# Designing a minibinder against the protocatechuate 3,4-dioxygenase beta subunit

The surface covered by the binder consisted of neighbouring strands, their adjoining loops and a spot on one helix. It belonged to the beta subunit of protocatechuate 3,4-dioxygenase from Gloeobacter, and the sequence used may represent just one domain.

Target sequence: MRAHGLVLAGLGLLLALPAQAETVYGRVFETLQGSVFTGAKVILLSNPPQQTTTDGQGQYWFRDVKPGAYLVRLVIAGRPEITGRVIVHRGTTIAHLDLSKIGTPGSEDEY

Starting binder, 80 residues: MSREERKRREKELFRRLIEGLPEEQRALYREFFRQPPDNGEEYELEEVEGTFENLRAQLGESKGRLIDSVWEEYVKIRRQ

Folding the sequences together gives this model.
């Protein structure tokens, strides 16, 4: 099979490398109740999806994230699954997930 | 074409895309396309590409033609 196609794919990949490995950092909390969520599952809906778990201070990280807009699923024991949003830029993106604000109707009224 | 005309065409394309999206995606992607980086420059092409890839993965069966059409036209505008 063709080494020629592999070389072209390699060149394309090489051109994309500088922009591929961004980091997302955030915390999961609830301002109105002051709650910190340890052990919550955070799912970044990239392709393929990435998954992590919040630490003892509610912190989470995703590595190797391509810049772009993503939906984020949040699974907390005893709560319905929650969907948040994050826009990833070059460099480290800080994306805190405040459960007091997720699903707030006001954000959709700003059209 | 001029820089100002290119930006106007991009805005119209993004408006068309946003209006065609389901409600959940509309709120997220309206913000993305309305508020470029702090320095006033356009999003990098790779940031827009990544965003379209995510849209396509999530909505390809129901909105694939809209997404592909807007993406193709956007690339043409960016390359002028």
């Amino acid at each position: 099979m063709r080494a020629h196609g592999l070389v072209l794919a390699g060149l394309g990949l090489l051109l994309a490398l500088p922009a591929q490995a961004e980091t997302v950092y955030g915390r999961v909390f609830e301002t109105l109740q002051g709650s910190v969520f340890t052990g919550a599952k955070v799912i970044l809906l990239s392709n393929p999806p990435q998954q992590t778990t919040t630490d003892g201070q509610g912190q989470y990280w995703f590595r190797d994230v391509k810049p772009g807009a993503y939906l984020v699923r949040l699974v907390i024991a005893g709560r319905p699954e929650i969907t948040g949003r994050v826009i990833v830029h070059r460099g480290t993106t800080i994306a805190h997930l405040d459960l007091s604000k997720i699903g707030t109707p006001g954000s959709e009224d700003e059209y | 074409m001029s820089r100002e005309e290119r930006k106007r065409r991009e805005k119209e394309l993004f408006r068309r895309l946003i209006e065609g999206l389901p409600e959940e995606q509309r709120a997220l992607y309206r913000e993305f396309f309305r508020q470029p980086p702090d320095n006033g420059e356009e999003y990098e092409l790779e940031e827009v590409e990544g965003t379209f890839e995510n849209l396509r993965a999530q909505l390809g069966e129901s909105k694939g033609r809209l997404i592909d059409s807007v993406w193709e036209e956007y690339v043409k505008i960016r390359r002028q």

Nothing was tested at the bench: every structure and every effect on binding came from a model's predictions. Each step applied edits to the working design, meaning the best one so far. At the outset, the model could not place the binder confidently on the target.

## 1. R34L

R34L was superior to the starting binder by the score, and became the working design. A confident pose emerged, although Leu34, in the binder's second helix, made no lasting contact with the target. Replacing a charged side chain with a helix-friendly hydrophobic one may have helped indirectly, through the binder's own fold.

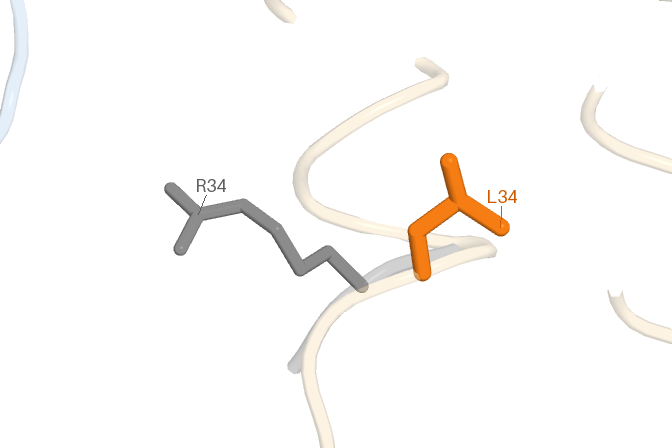
R34L, with the old binder laid onto the new pose and no target residue near enough to draw; close-ups show old side chains gray, new ones orange and target residues blue. Dashes in these pictures mark polar contacts in a single prediction; the text follows the consensus of the predictions, so the two can differ.

## 2. L17I+L45I+T51E

With L17I+L45I+T51E, the binder was far less likely to bind, by the model, and had no reliable pose. Neither leucine had steadily touched the target, but Thr51, in the third helix, had rested on target Ala69 and hydrogen-bonded to its backbone. A longer, charged glutamate probably suited that close approach poorly, though the isoleucines could also have contributed.

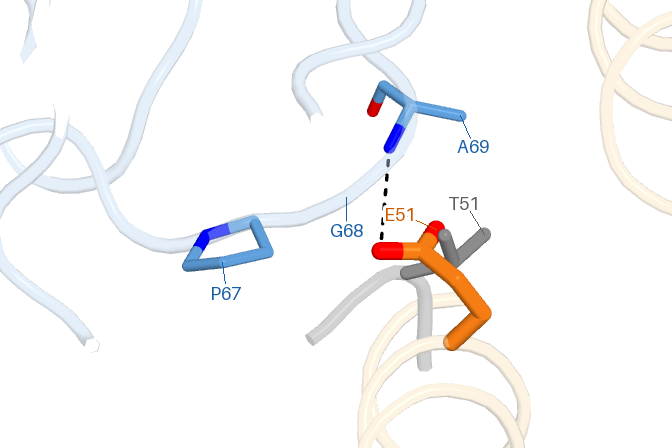
T51E with target Pro67, Gly68 and Ala69.

## 3. E24M+E46Y+E47R

The predicted effect of E24M+E46Y+E47R was strongly negative, and the pose became uncertain. Binder Glu24 and Glu46 had formed salt bridges with target Arg73 and Arg90, respectively, while Glu47 had hydrogen-bonded to target His89. Removing three acids that faced basic or polar partners plausibly explained the loss.

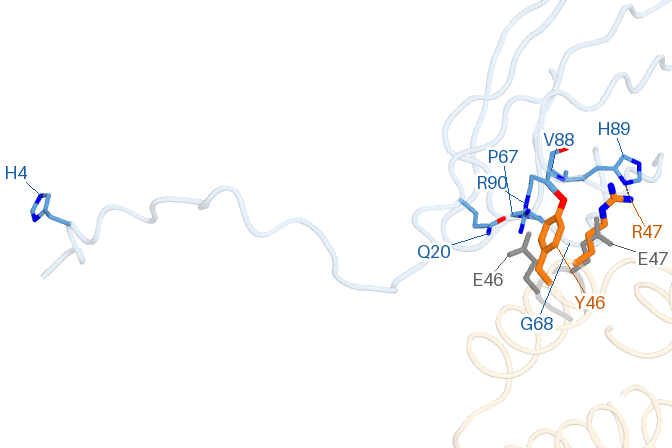
E46Y+E47R with target Gln20, Pro67, His89 and Arg90.

## 4. F32I+L45D+D68E

F32I+L45D+D68E was inferior by the score and could not be docked with confidence. Of the three binder residues, only Phe32 had made steady contact, lying against target Ala69 and Ile87. Isoleucine may have covered this hydrophobic patch less well, but the other edits could have disturbed the third helix.

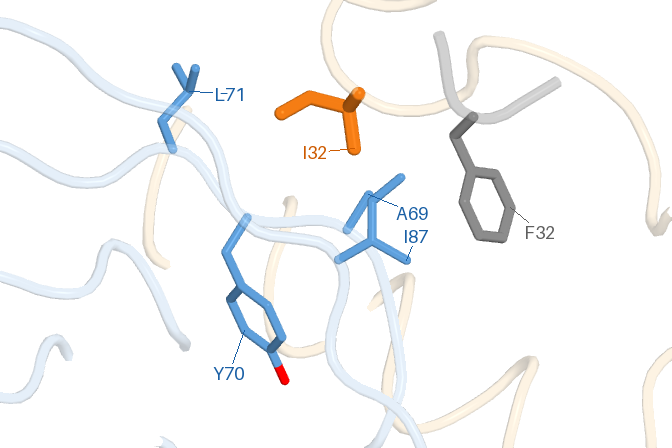
F32I, laid onto the earlier pose, with target Ala69, Tyr70, Leu71 and Ile87.

## 5. F32L+E44P+E49R

After F32L+E44P+E49R, the binder was predicted to bind much more weakly, with no dependable pose. The Phe32 ring again gave way to a smaller side chain, while Glu44 and Glu49 had held no stable target contacts. A need for the ring would fit both steps, but proline in the binder's loop and the charge reversal were also possible causes.

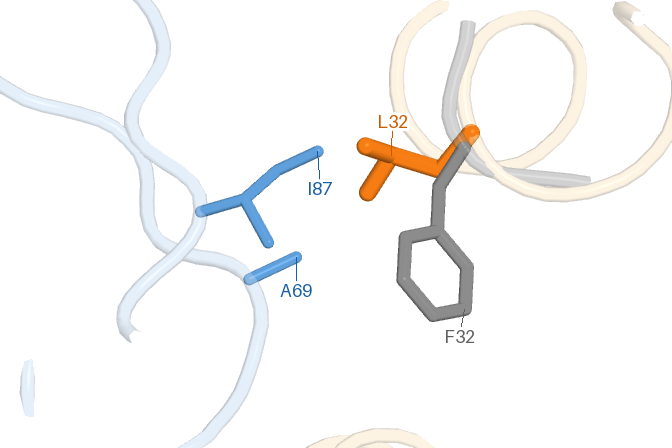
F32L with target Ala69 and Ile87.

## 6. E31V+Y43H+E47R

By the model, E31V+Y43H+E47R made binding far less likely, and no clear pose survived. Binder Glu31 had paired with target Arg85 and touched Ile87, despite lying near the like-charged Glu110. Binder Tyr43 had leaned on Ile87 and His89, the latter also Glu47's partner. These edits probably weakened charge pairing and packing together.

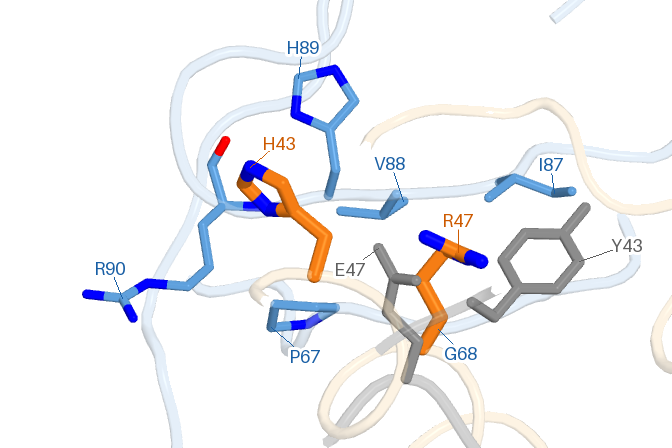
Y43H+E47R with target Pro67, Ile87, His89 and Arg90.

## 7. E24W+E31D+E46T

E24W+E31D+E46T had a negative predicted effect and left the binder's placement unresolved. All three glutamates had formed salt bridges, to target Arg73, Arg85 and Arg90 in that order. Tryptophan and threonine lack the charge, and aspartate has a shorter reach, so each pairing may have suffered.

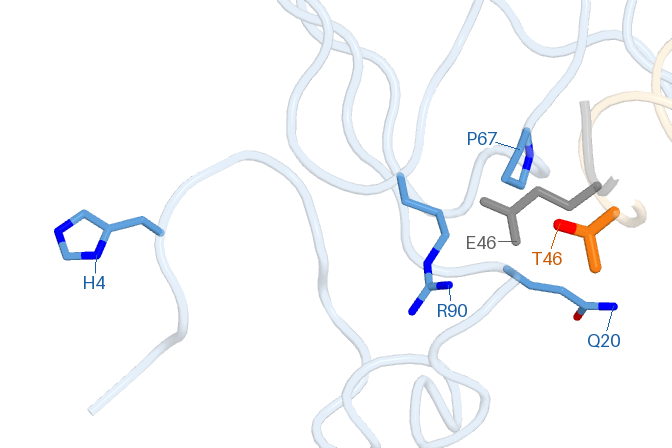
E46T with target His4, Gln20, Pro67 and Arg90.

## 8. Q25N+E46D+Q58R

Q25N+E46D+Q58R was far superior by the score and was carried forward as the working design. Binder Asp46 kept the salt bridge to target Arg90 and traded packing on Pro67 and Arg90 for a hydrogen bond to Gln20. Arg58 lay against target Leu45, which Gln58 had only grazed. Asn25, like Gln25, merely brushed target Leu71.

The pose shifted, and binder Asn54 exchanged its hydrogen bond to the backbone of target Ala69 for bonds to the backbones of Leu45 and Asn47, also touching Ser46. A closer fit to this target loop may have underlain the gain, but no single edit could be credited.

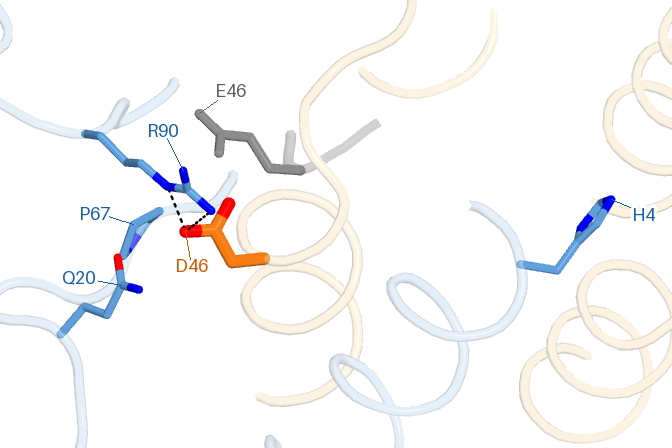
E46D with target His4, Gln20, Pro67 and Arg90.

## 9. L28D+D46E+T51M

L28D+D46E+T51M was predicted to bind far more weakly, and lacked a trustworthy pose. Binder Leu28 had nestled among target Ala69, Tyr70, Leu71 and Arg85, a largely nonpolar contact where burying a charge would be costly. Met51 could not offer threonine's hydroxyl, and Glu46 undid the shortening that had accompanied the Gln20 bond. Any of these might have mattered.

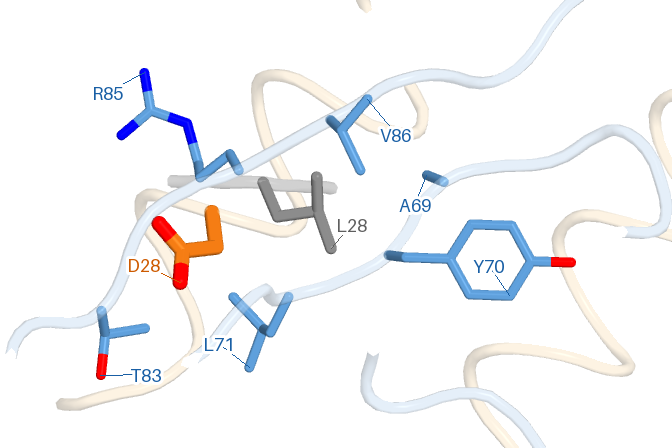
L28D, laid onto the earlier pose, with target Ala69, Tyr70, Leu71 and Arg85.

## 10. E12A

The predicted effect of E12A was negative. This position in the binder's first helix had no persistent target contact before or after, so the contacts did not explain the result.

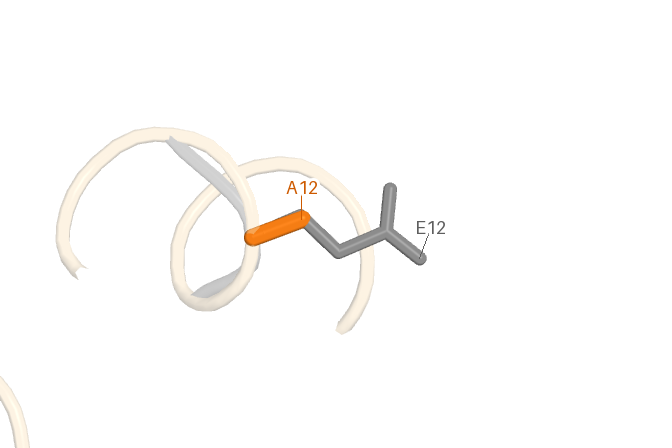
E12A, with the old binder laid onto the new pose and no target residue within drawing range.

## 11. R30G

R30G proved far inferior by the score. Neither side chain engaged the target steadily, yet the pose moved and binder Ala27 lost contact with target Arg85. Glycine tends to destabilize helices, and may have loosened the one presenting Leu28, Glu31 and Phe32.

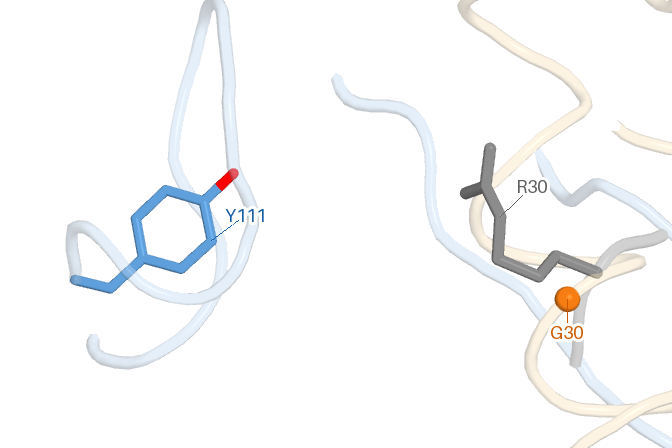
R30G with target Tyr111.

## 12. Y43T+E47Y+N54T

Y43T+E47Y+N54T left the binder much less likely to bind, by the model, and without a credible pose. Gone were the Tyr43 ring on target Ile87 and His89, the Glu47 carboxylate beside His89, and the Asn54 amide at the backbone of target Leu45 and Asn47. Threonine probably could not replace that amide's bonds, although the three losses were inseparable.

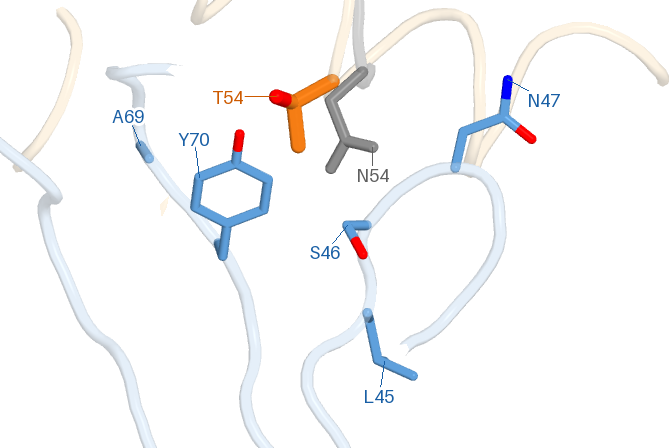
N54T, laid onto the earlier pose, with target Leu45, Ser46, Asn47, Ala69 and Tyr70.

## 13. E47V

With E47V alone, the binder was predicted to bind more weakly. Valine still touched target Pro67 but lost both the packing and the hydrogen bond with His89. In the altered pose, binder Thr51 also stopped packing against target Ala69. A short, nonpolar side chain apparently could not span this site.

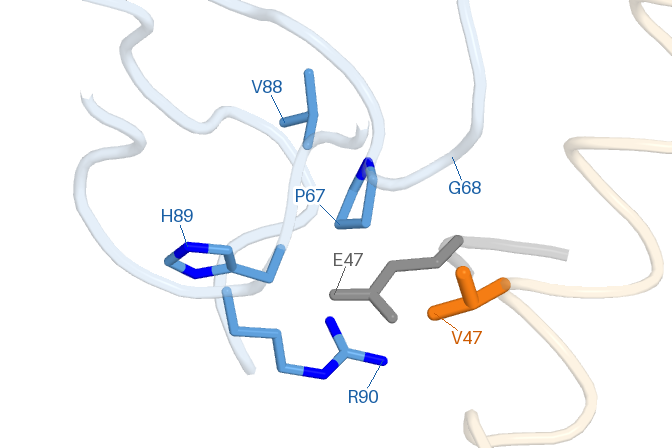
E47V with target Pro67, His89 and Arg90.

## 14. E47R

E47R, now on its own, was inferior by the score. The pose shifted, and arginine reached both target Pro67 and His89 but made no hydrogen bond to the histidine. Together with valine, this suggested that packing was insufficient and that glutamate's hydrogen bond or negative charge mattered.

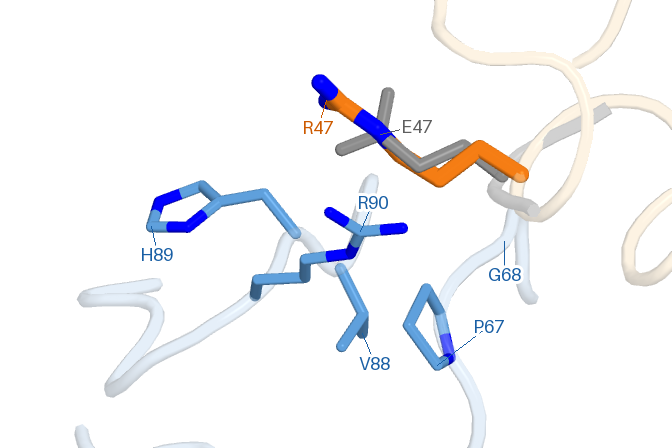
E47R with target Pro67, His89 and Arg90.

## 15. L28D+D46E+R58L

For L28D+D46E+R58L, the predicted effect was strongly negative. Binder Asp28 retained only target Leu71 among leucine's partners, and Leu58 made no steady contact. Glu46 kept the Arg90 salt bridge and regained its earlier packing, but lost Gln20.

As the pose moved, binder Ala27 left target Arg85, and Asn54 gave up target Leu45 and Ser46 while returning to the Ala69 backbone. The loss probably combined poorer hydrophobic packing with a partial reversal of step 8.

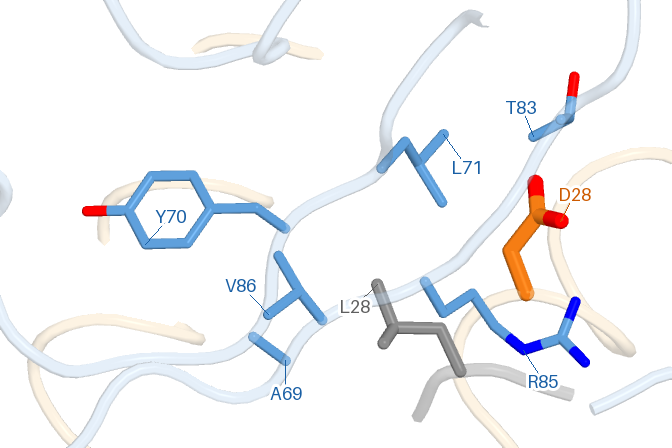
L28D with target Ala69, Tyr70, Leu71 and Arg85.

## 16. Y43W

Y43W was about level by the score and was not kept. Tryptophan covered target Ile87 and His89 as tyrosine had, and binder Asp46 gained packing on target Arg90. Either large aromatic ring seemed to serve.

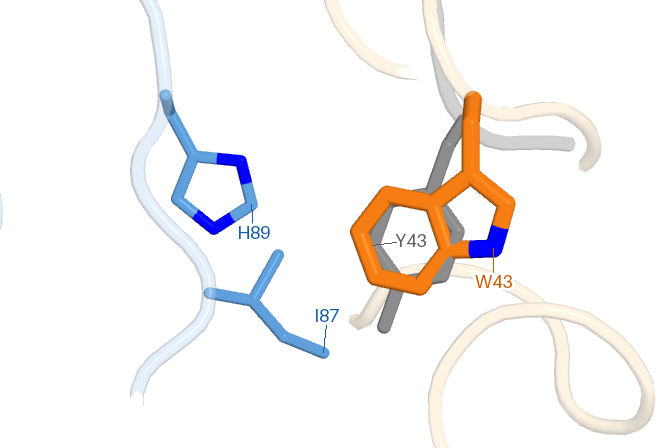
Y43W with target Ile87 and His89.

## 17. E49N

The predicted effect of E49N was roughly neutral, so the working design stood. Both side chains rested on Leu11 in the target's helix, a contact that apparently needed no charge.

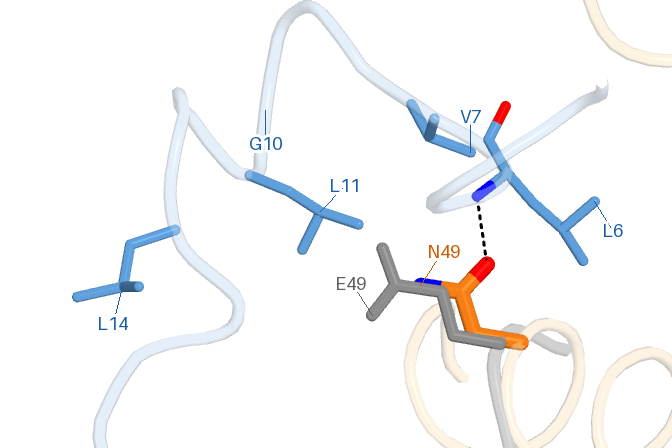
E49N with target Leu11 and its neighbours Val7, Gly10 and Leu14.

## What this target wants from a binder

The best design carried R34L+Q25N+E46D+Q58R. It was far superior to the start by the score, with a confidently predicted interface.

Final sequence: MSREERKRREKELFRRLIEGLPEENRALYREFFLQPPDNGEEYELDEVEGTFENLRARLGESKGRLIDSVWEEYVKIRRQ

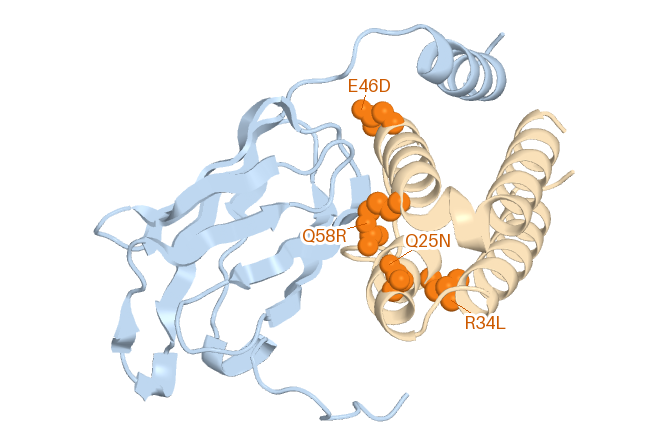
The final complex, with the target pale blue, the binder pale orange and side chains that differ from the start as orange spheres.

The predictions favored hydrophobic cover for the target's strands: binder Leu28 over Ala69, Tyr70 and Leu71, Phe32 over Ala69 and Ile87, and tyrosine or tryptophan at binder position 43 over Ile87 and His89. Around this, they favored acids, with binder Glu31 facing Arg85, Asp46 facing Arg90 and Gln20, and Glu47 facing His89. Binder Glu53 also paired with Lys66, but was never varied.

The favored design also used small polar side chains, Thr51 and Asn54, to bond to the target's backbone, and laid Arg58 against target Leu45. Most of these preferences came from combined edits and remained tentative; single edits supported Glu47 and the tolerance at binder positions 43 and 49.

The model argued against valine or arginine at binder position 47 and, less directly, against a charge at 28 or stripping the acids that faced arginines. Positions without steady target contact counted too: the predictions favored keeping Leu34 and Glu12, and avoiding glycine at binder position 30.